Student: A leucine on the target's N-terminal strand catches my eye, with both a binder strand and a binder helix resting against it. The target is a Roadblock/LAMTOR2 domain-containing protein from Candidatus Nitrosotenuis uzonensis: MLMSVSLERTQEISFLCKNLLSIEKIICASVVNNRGKIIESEFKNNILNLSDTELEMLYMQRALQTSMIKELDCKLGKWSYTITDRDFIVEIIIPFDDGMIFIAAESGIKIHNLIPQIHEIIDASIDIETKESVSC

The starting design is an 83-residue minibinder: MHYRIIVAMDDPDAFSPDELARIVYEAIVDAIFEQLGLEVIRGSLEPQPNDDPDVVEYYFAADLRDEDGNEQFMDGDVFVRKN

Modelled complex:
């Protein structure tokens, strides 16, 4: 008998994205899987000014980057986050499930103040933390 | 934490309601261990009404334990699909 089970978190991911936008300088928050597909997304406003195609390409590029970074976790330790600082926005990427949380914030913010707030919201919004068993 | 749980199997209609519930429950318990690394220590699977007579639905609820011994609660809506 062929049988498979799919386990998908609901509601917690939507709640996570909405709560991340409660942080003042954050413009968007998206959970994206390892194939670059948006699982949930919330935007405050349209400041990114990207077409749908450009946004899809951005998420695909970041999903690939995320997968490549994670391959070295067993040697370099678990990846915590990546920051891309730009003239207009700051991109913050945090590993989440098989993919990532993508956050865009207004430029000029003190990023080191933002990261602990983001982690606190992730922990409060998600009750189960996946334990990593890494054997290299 | 709340899940949508899809159980896909070849011939769900071949089982009595009690047999199907046992098979589905054990499959979910196995999947939680294999996919999430969590042990189900107490669980239940309750049949739910569904307007579509071809769809079998359950409510799953369980207490889980991680490798550090910490307990947490999980529930989910379960839908059985024919392959």
């Amino acid at each position: 008998m062929l049988m498979s089970v799919s386990l998908e978190r609901t509601q917690e991911i939507s709640f996570l994205c909405k709560n991340l936008l409660s942080i003042e300088k954050i413009i968007c928050a998206s959970v994206v899987n390892n194939r670059g597909k948006i699982i949930e997304s919330e935007f405050k406003n349209n400041i990114l000014n990207l077409s749908d195609t450009e946004l899809e390409m951005l998420y695909m590029q970041r999903a690939l980057q995320t997968s490549m970074i994670k391959e070295l976790d067993c040697k370099l330790g678990k990846w915590s986050y990546t920051i891309t600082d730009r003239d207009f926005i700051v991109e913050i990427i945090i590993p989440f499930d098989d993919g990532m949380i993508f956050i865009a914030a207004e430029s000029g913010i003190k990023i080191h103040n933002l990261i602990p707030q983001i982690h606190e919201i992730i922990d409060a919004s998600i009750d189960i933390e996946t334990k990593e068993s890494v054997s290299c | 934490m709340h899940y949508r749980i899809i159980v896909a199997m070849d011939d769900p209609d071949a089982f009595s309601p009690d047999e199907l519930a046992r098979i589905v429950y054990e499959a979910i318990v196995d999947a939680i261990f294999e996919q999430l690394g969590l042990e189900v220590i107490r669980g239940s699977l309750e049949p739910q009404p569904n307007d579509d007579p071809d769809v079998v639905e359950y409510y799953f609820a369980a207490d889980l334990r991680d490798e550090d011994g910490n307990e947490q609660f999980m529930d989910g809506d379960v839908f059985v699909r024919k392959n």

How do they fit together?

Tutor: Every structure and binding change here is a computer prediction, with nothing measured. That leucine is the target's Leu7. The binder's first strand pairs with the target's through backbone hydrogen bonds, while side chains from that strand and the first helix cover the target's Met1, Met3, Val5 and Leu7. Every swap is in the binder, and each mutant is compared with the best design so far, the incumbent.

Student: What happens with Ile6 to Ala and Leu36 to Arg?

Tutor: The mutant is expected to be a weaker binder, with no reliable docked structure. Ile6 pairs with the target's Ser6 through its backbone, which alanine could also do. Leu36, on the helix, touches the target's Leu7, so putting a charge against that greasy surface is the likelier problem.

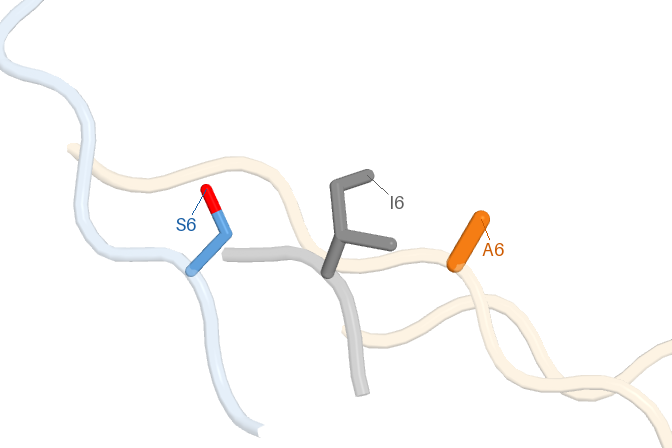
Ile6 to Ala by the target's Ser6, with the old side chain gray, the new one orange and target residues blue. Here and below, any dashes link polar atoms that lie close in one sampled model; the discussion ignores those that don't recur across predictions.

Student: And Phe15 to Tyr with Leu38 to Ala?

Tutor: Predicted binding is about unchanged. Loop residue Phe15 lies against the target's Met1, while the tyrosine holds no lasting contact. Position 38 has none before or after. The Met1 contact may be dispensable.

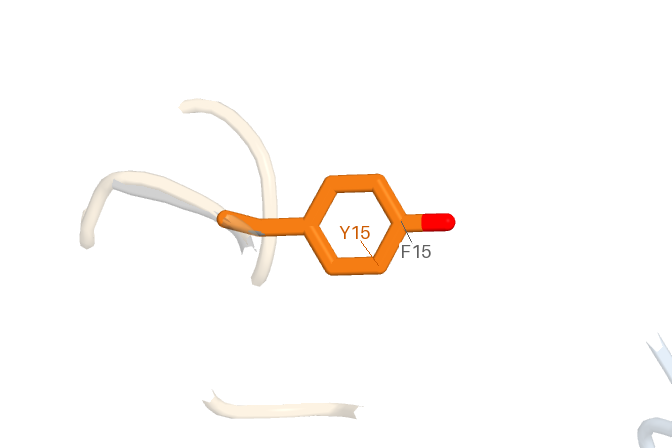
Phe15 to Tyr, with no target residue near enough to draw.

Student: What about Arg4 to Lys, Ala8 to Tyr and Gln72 to Tyr?

Tutor: It ties with the incumbent in silico. Positions 4 and 8 keep their backbone bonds to the target's Glu8 and Ser4, and position 72 stays out of contact. The binder's Val7 and Ala27 lose touch with the target's Met3, and its Asp10 loses backbone pairing with the target's Leu2, without evident cost.

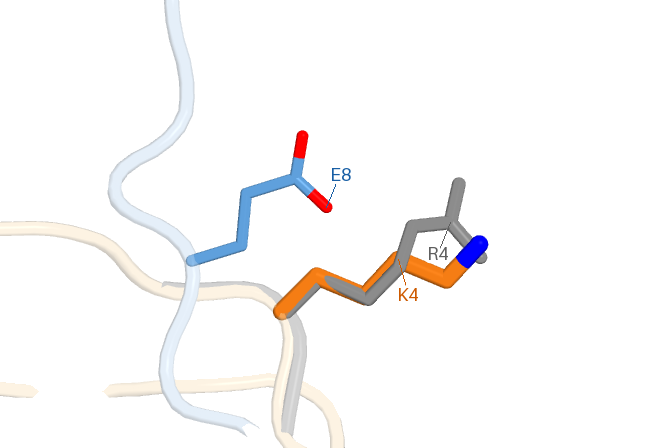
Arg4 to Lys beside the target's Glu8.

Student: Suppose Phe15 to Tyr comes with Ile32 to Leu.

Tutor: Again, no real change in binding is predicted. This time Tyr15 keeps the contact with the target's Met1, and Leu32 settles against the target's Leu7, which isoleucine only grazes. The binder's Asp10 loses its hold on the target's Leu2, so gain and loss may cancel.

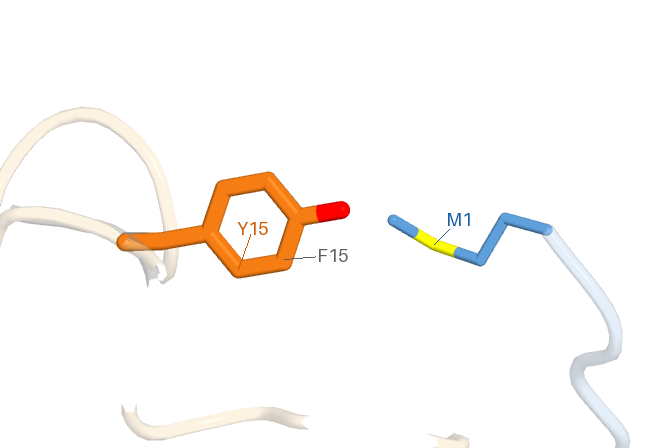
Phe15 to Tyr next to the target's Met1.

Student: How do Ile6 to Met and Ile32 to Ser fare?

Tutor: They are predicted to destabilize the complex, and the binder's placement becomes uncertain. Methionine could still make the backbone bond to the target's Ser6. Serine removes hydrophobic bulk from the helix near the target's Leu7, which might loosen local packing, though the swaps can't be separated.

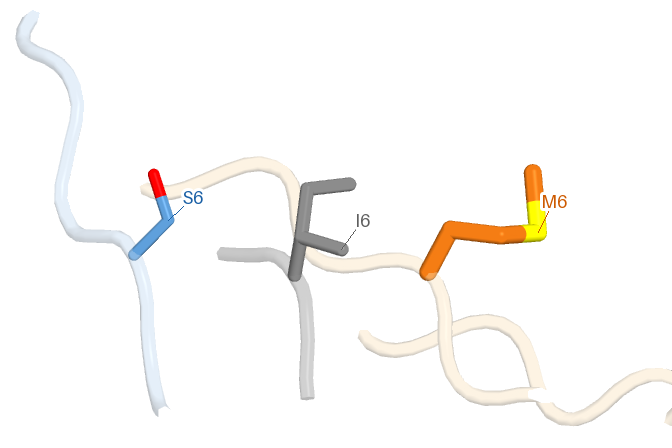
Ile6 to Met opposite the target's Ser6.

Student: Take Tyr3 to Thr, Ala8 to Tyr and Met9 to Trp.

Tutor: That mutant underperforms in silico, with no trustworthy pose. Tyr3 spreads across the target's Leu7, Glu8 and Arg9, a span threonine cannot cover. Tryptophan may also crowd the target's Met3, where Met9 sits. Tyr8 appears in an earlier neutral mutant, so it is less suspect.

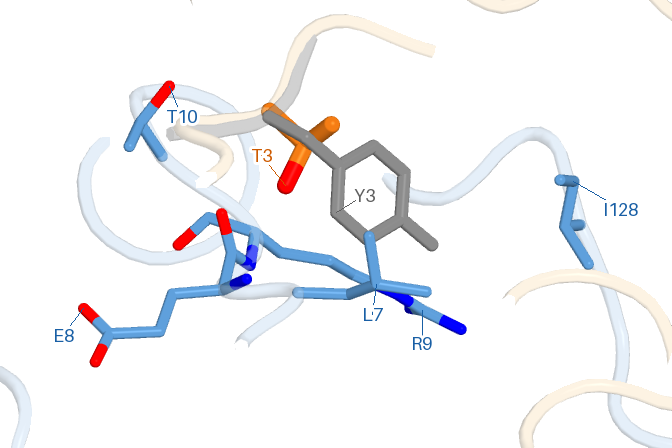
Tyr3 to Thr near the target's Leu7, Glu8 and Arg9.

Student: And Tyr3 to His, Ile28 to Met and Asn83 to Met?

Tutor: These are predicted to weaken binding, and no clear arrangement emerges. Histidine offers the target's Leu7 a smaller, more polar ring. Ile28 only brushes the target's Val5, but Asn83 hydrogen-bonds to the backbone of the target's Leu2, a job a methionine side chain cannot take over. Any of these could contribute.

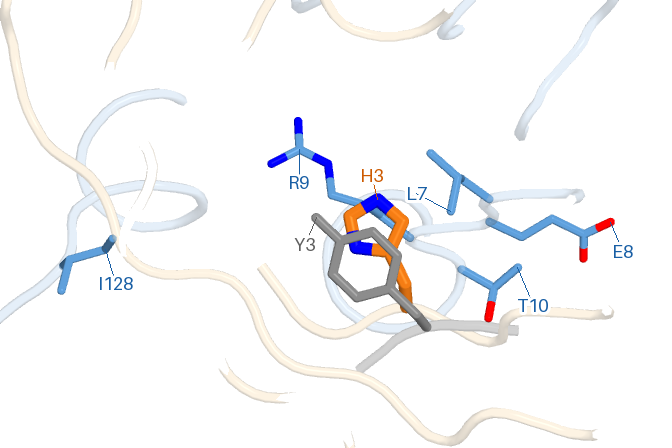
Tyr3 to His alongside the target's Leu7, Glu8 and Arg9.

Student: What of Tyr3 to Gln with Ile5 to Phe?

Tutor: A weaker binder is expected, without a dependable docking. Both original strand residues touch the target's Leu7. Glutamine gives up the flat aromatic face, and phenylalanine may be too bulky for isoleucine's space.

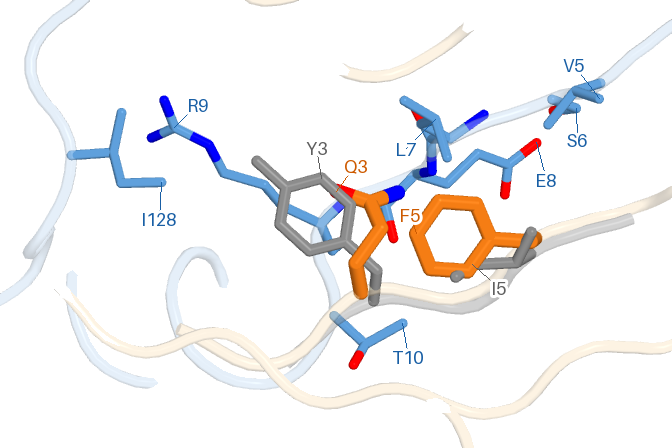
Tyr3 to Gln and Ile5 to Phe along the target's strand from Val5 to Thr10.

Student: How about Tyr3 to Lys, Ala27 to Glu and Gln72 to Phe?

Tutor: The trio is predicted to destabilize the complex, leaving the pose unresolved. Lysine would bring positive charge near the target's Arg9, and glutamate would put a charge where Ala27 meets the target's Met3. Gln72 has no stable contact to lose. Every mutant lacking Tyr3 has done worse, though always with other swaps present.

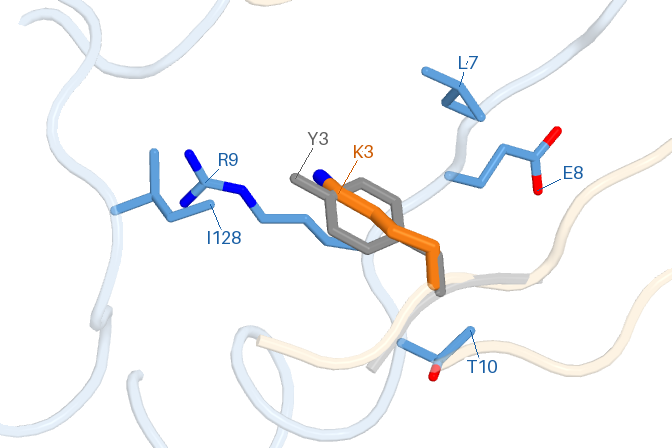
Tyr3 to Lys near the target's Leu7, Glu8 and Arg9.

Student: Then Phe15 to Arg and Ile23 to Phe?

Tutor: This pair underperforms in silico, and its position on the target is unclear. Phe15 touches the target's Met1, and Ile23, on the helix, touches both that residue and the target's Met3. Arginine adds charge to this oily cluster, while a rigid ring at 23 may fit poorly.

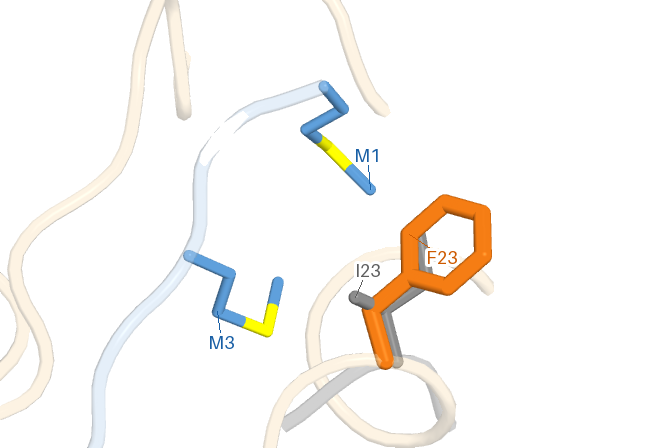
Ile23 to Phe by the target's Met1 and Met3.

Student: What do Ile6 to Ser, Ile28 to Val and Leu64 to Val do?

Tutor: Computed binding stays roughly level. Ser6 of the binder keeps the backbone bond to Ser6 of the target, Val28 loses only a glancing touch on the target's Val5, and position 64 remains out of contact. Strand pairing apparently doesn't need isoleucine at 6.

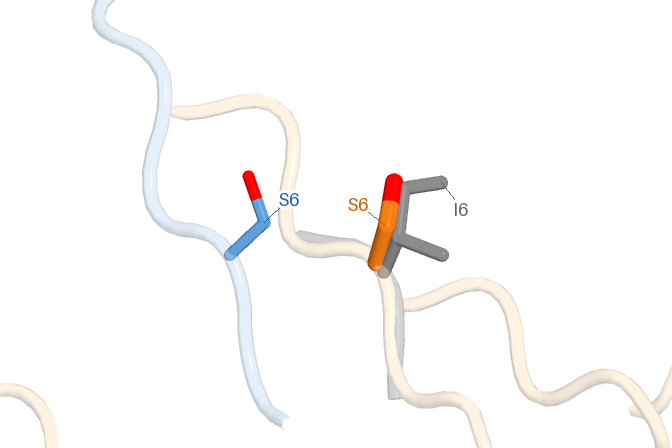
Ile6 to Ser across from the target's Ser6.

Student: And Ala8 to Glu, Ala31 to Leu and Leu36 to Ile?

Tutor: Together they are predicted to weaken binding, with no convincing docked model. Ala8 bonds to the target's Ser4 through its backbone, as glutamate could. Ala31 sits against the target's Val5, perhaps with no room for leucine, and isoleucine at 36 would reshape the contact with the target's Leu7.

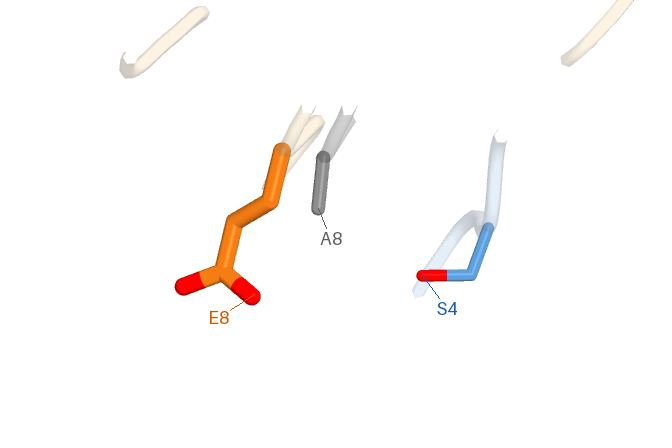
Ala8 to Glu beside the target's Ser4.

Student: What about Ile23 to Val with Ile32 to Val?

Tutor: The result is expected to be a weaker binder, and its pose is uncertain. Each swap trims a carbon from a helix side chain, at 23 by the target's Met1 and Met3, and at 32 near its Leu7. Mutants with either a larger or a smaller residue at 23 have now lost ground, suggesting a snug fit.

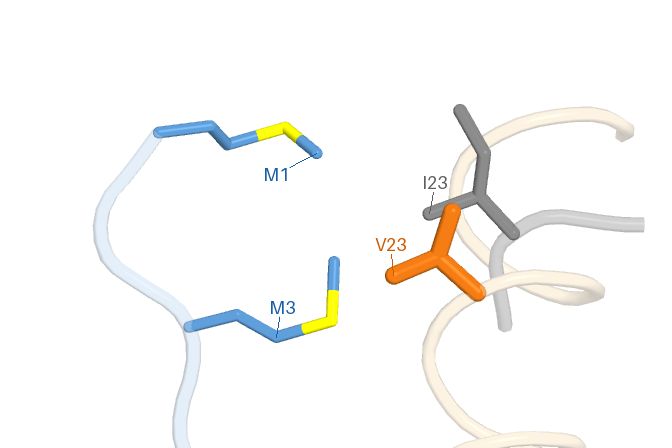
Ile23 to Val near the target's Met1 and Met3.

Student: How does His2 to Thr with Ile5 to Thr come out?

Tutor: It underperforms in silico, with no reliable placement. His2 bonds to the target's Thr10 through its backbone, which threonine retains. At 5, threonine keeps the branched shape but offers the target's Leu7 a hydroxyl and less hydrophobic surface, which seems the likelier cost.

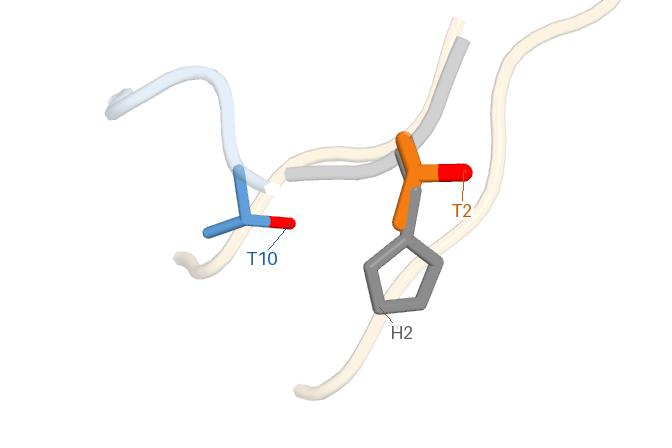
His2 to Thr next to the target's Thr10.

Student: What happens with Ile6 to Glu, Phe73 to Tyr and Asp77 to Leu?

Tutor: This mutant outperforms the incumbent in silico and replaces it, carrying all three swaps forward. Glu6 keeps the backbone bond to the target's Ser6. On the binder's fourth strand, Tyr73 rests on the target's Lys37 and Ile39, where phenylalanine has no lasting contact. Position 77 makes no steady contact either way. The wider interface plausibly helps, but no swap is isolated.

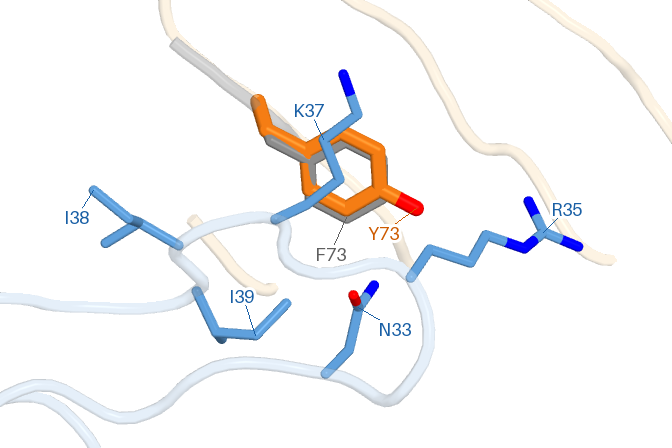
Phe73 to Tyr with the target's Lys37, Ile39 and their neighbors.

Student: On that background, what about Tyr59 to Arg and Asp75 to Asn?

Tutor: They are predicted to strengthen binding greatly, and both are kept. Tyr59, on the third strand, has no stable contact, whereas Arg59 forms a salt bridge with the target's Asp97. Asp75 only skims the target's Ile39, while Asn75 lies against it and hydrogen-bonds to the target's Asn33, Asp97 and Asp98. Replacing an acid with an amide probably removes repulsion while supplying a hydrogen-bond donor, though the credit belongs to the pair.

Elsewhere, the binder's His2 and Arg4 gain hydrogen bonds to the target's Thr10. Against that, the binder's Asp63 loses a salt bridge with the target's Lys37, its Tyr73 leaves the target's Ile39, and its Arg42 comes near the like-charged Arg35 of the target.

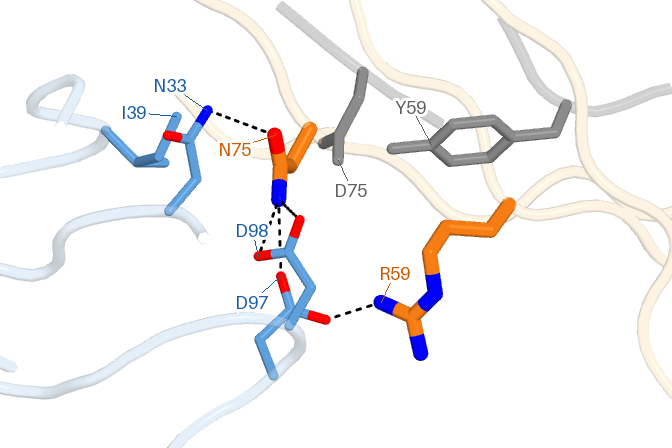
Asp75 to Asn and Tyr59 to Arg with the target's Asn33, Ile39, Asp97 and Asp98.

Student: Which design is best overall?

Tutor: That one, with Glu6, Arg59, Tyr73, Asn75 and Leu77. It is expected to be a much stronger binder than the start, and its modelled interface is confident. Its sequence is: MHYRIEVAMDDPDAFSPDELARIVYEAIVDAIFEQLGLEVIRGSLEPQPNDDPDVVEYRFAADLRDEDGNEQYMNGLVFVRKN

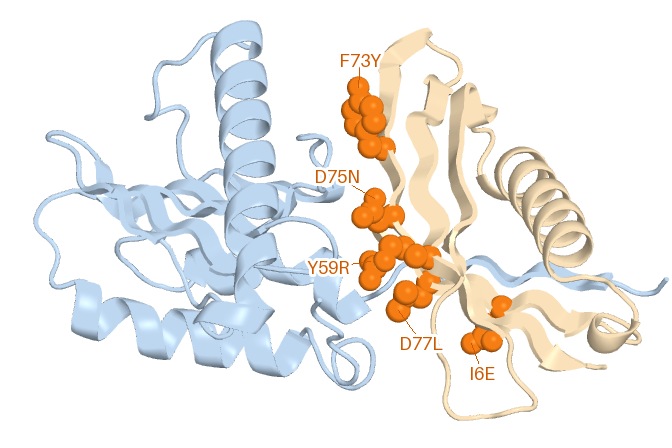
The final complex, with the target pale blue, the binder pale orange and side chains that differ from the start as orange spheres.

Student: So what does this target want from a binder?

Tutor: The predictions favor strand pairing through binder positions 2, 4, 6, 8 and 10, with some freedom in the side chains at 4, 6 and 8. They favor a closely fitted, largely hydrophobic cover for the target's Met1, Met3, Val5 and Leu7: the binder's Tyr3, Ile5, Met9, Ile23 and Leu36, an aromatic ring at 15, isoleucine or leucine at 32, and small alanines at 27 and 31. Charges, polar replacements and size changes there generally accompany predicted losses, though always in combined swaps.

Beyond that strand, they favor the binder's Tyr73 against the target's Lys37, and a positive residue at 59 with a neutral hydrogen-bond donor at 75 facing the target's Asp97 and Asp98. Negative charge beside that acidic loop is probably best avoided.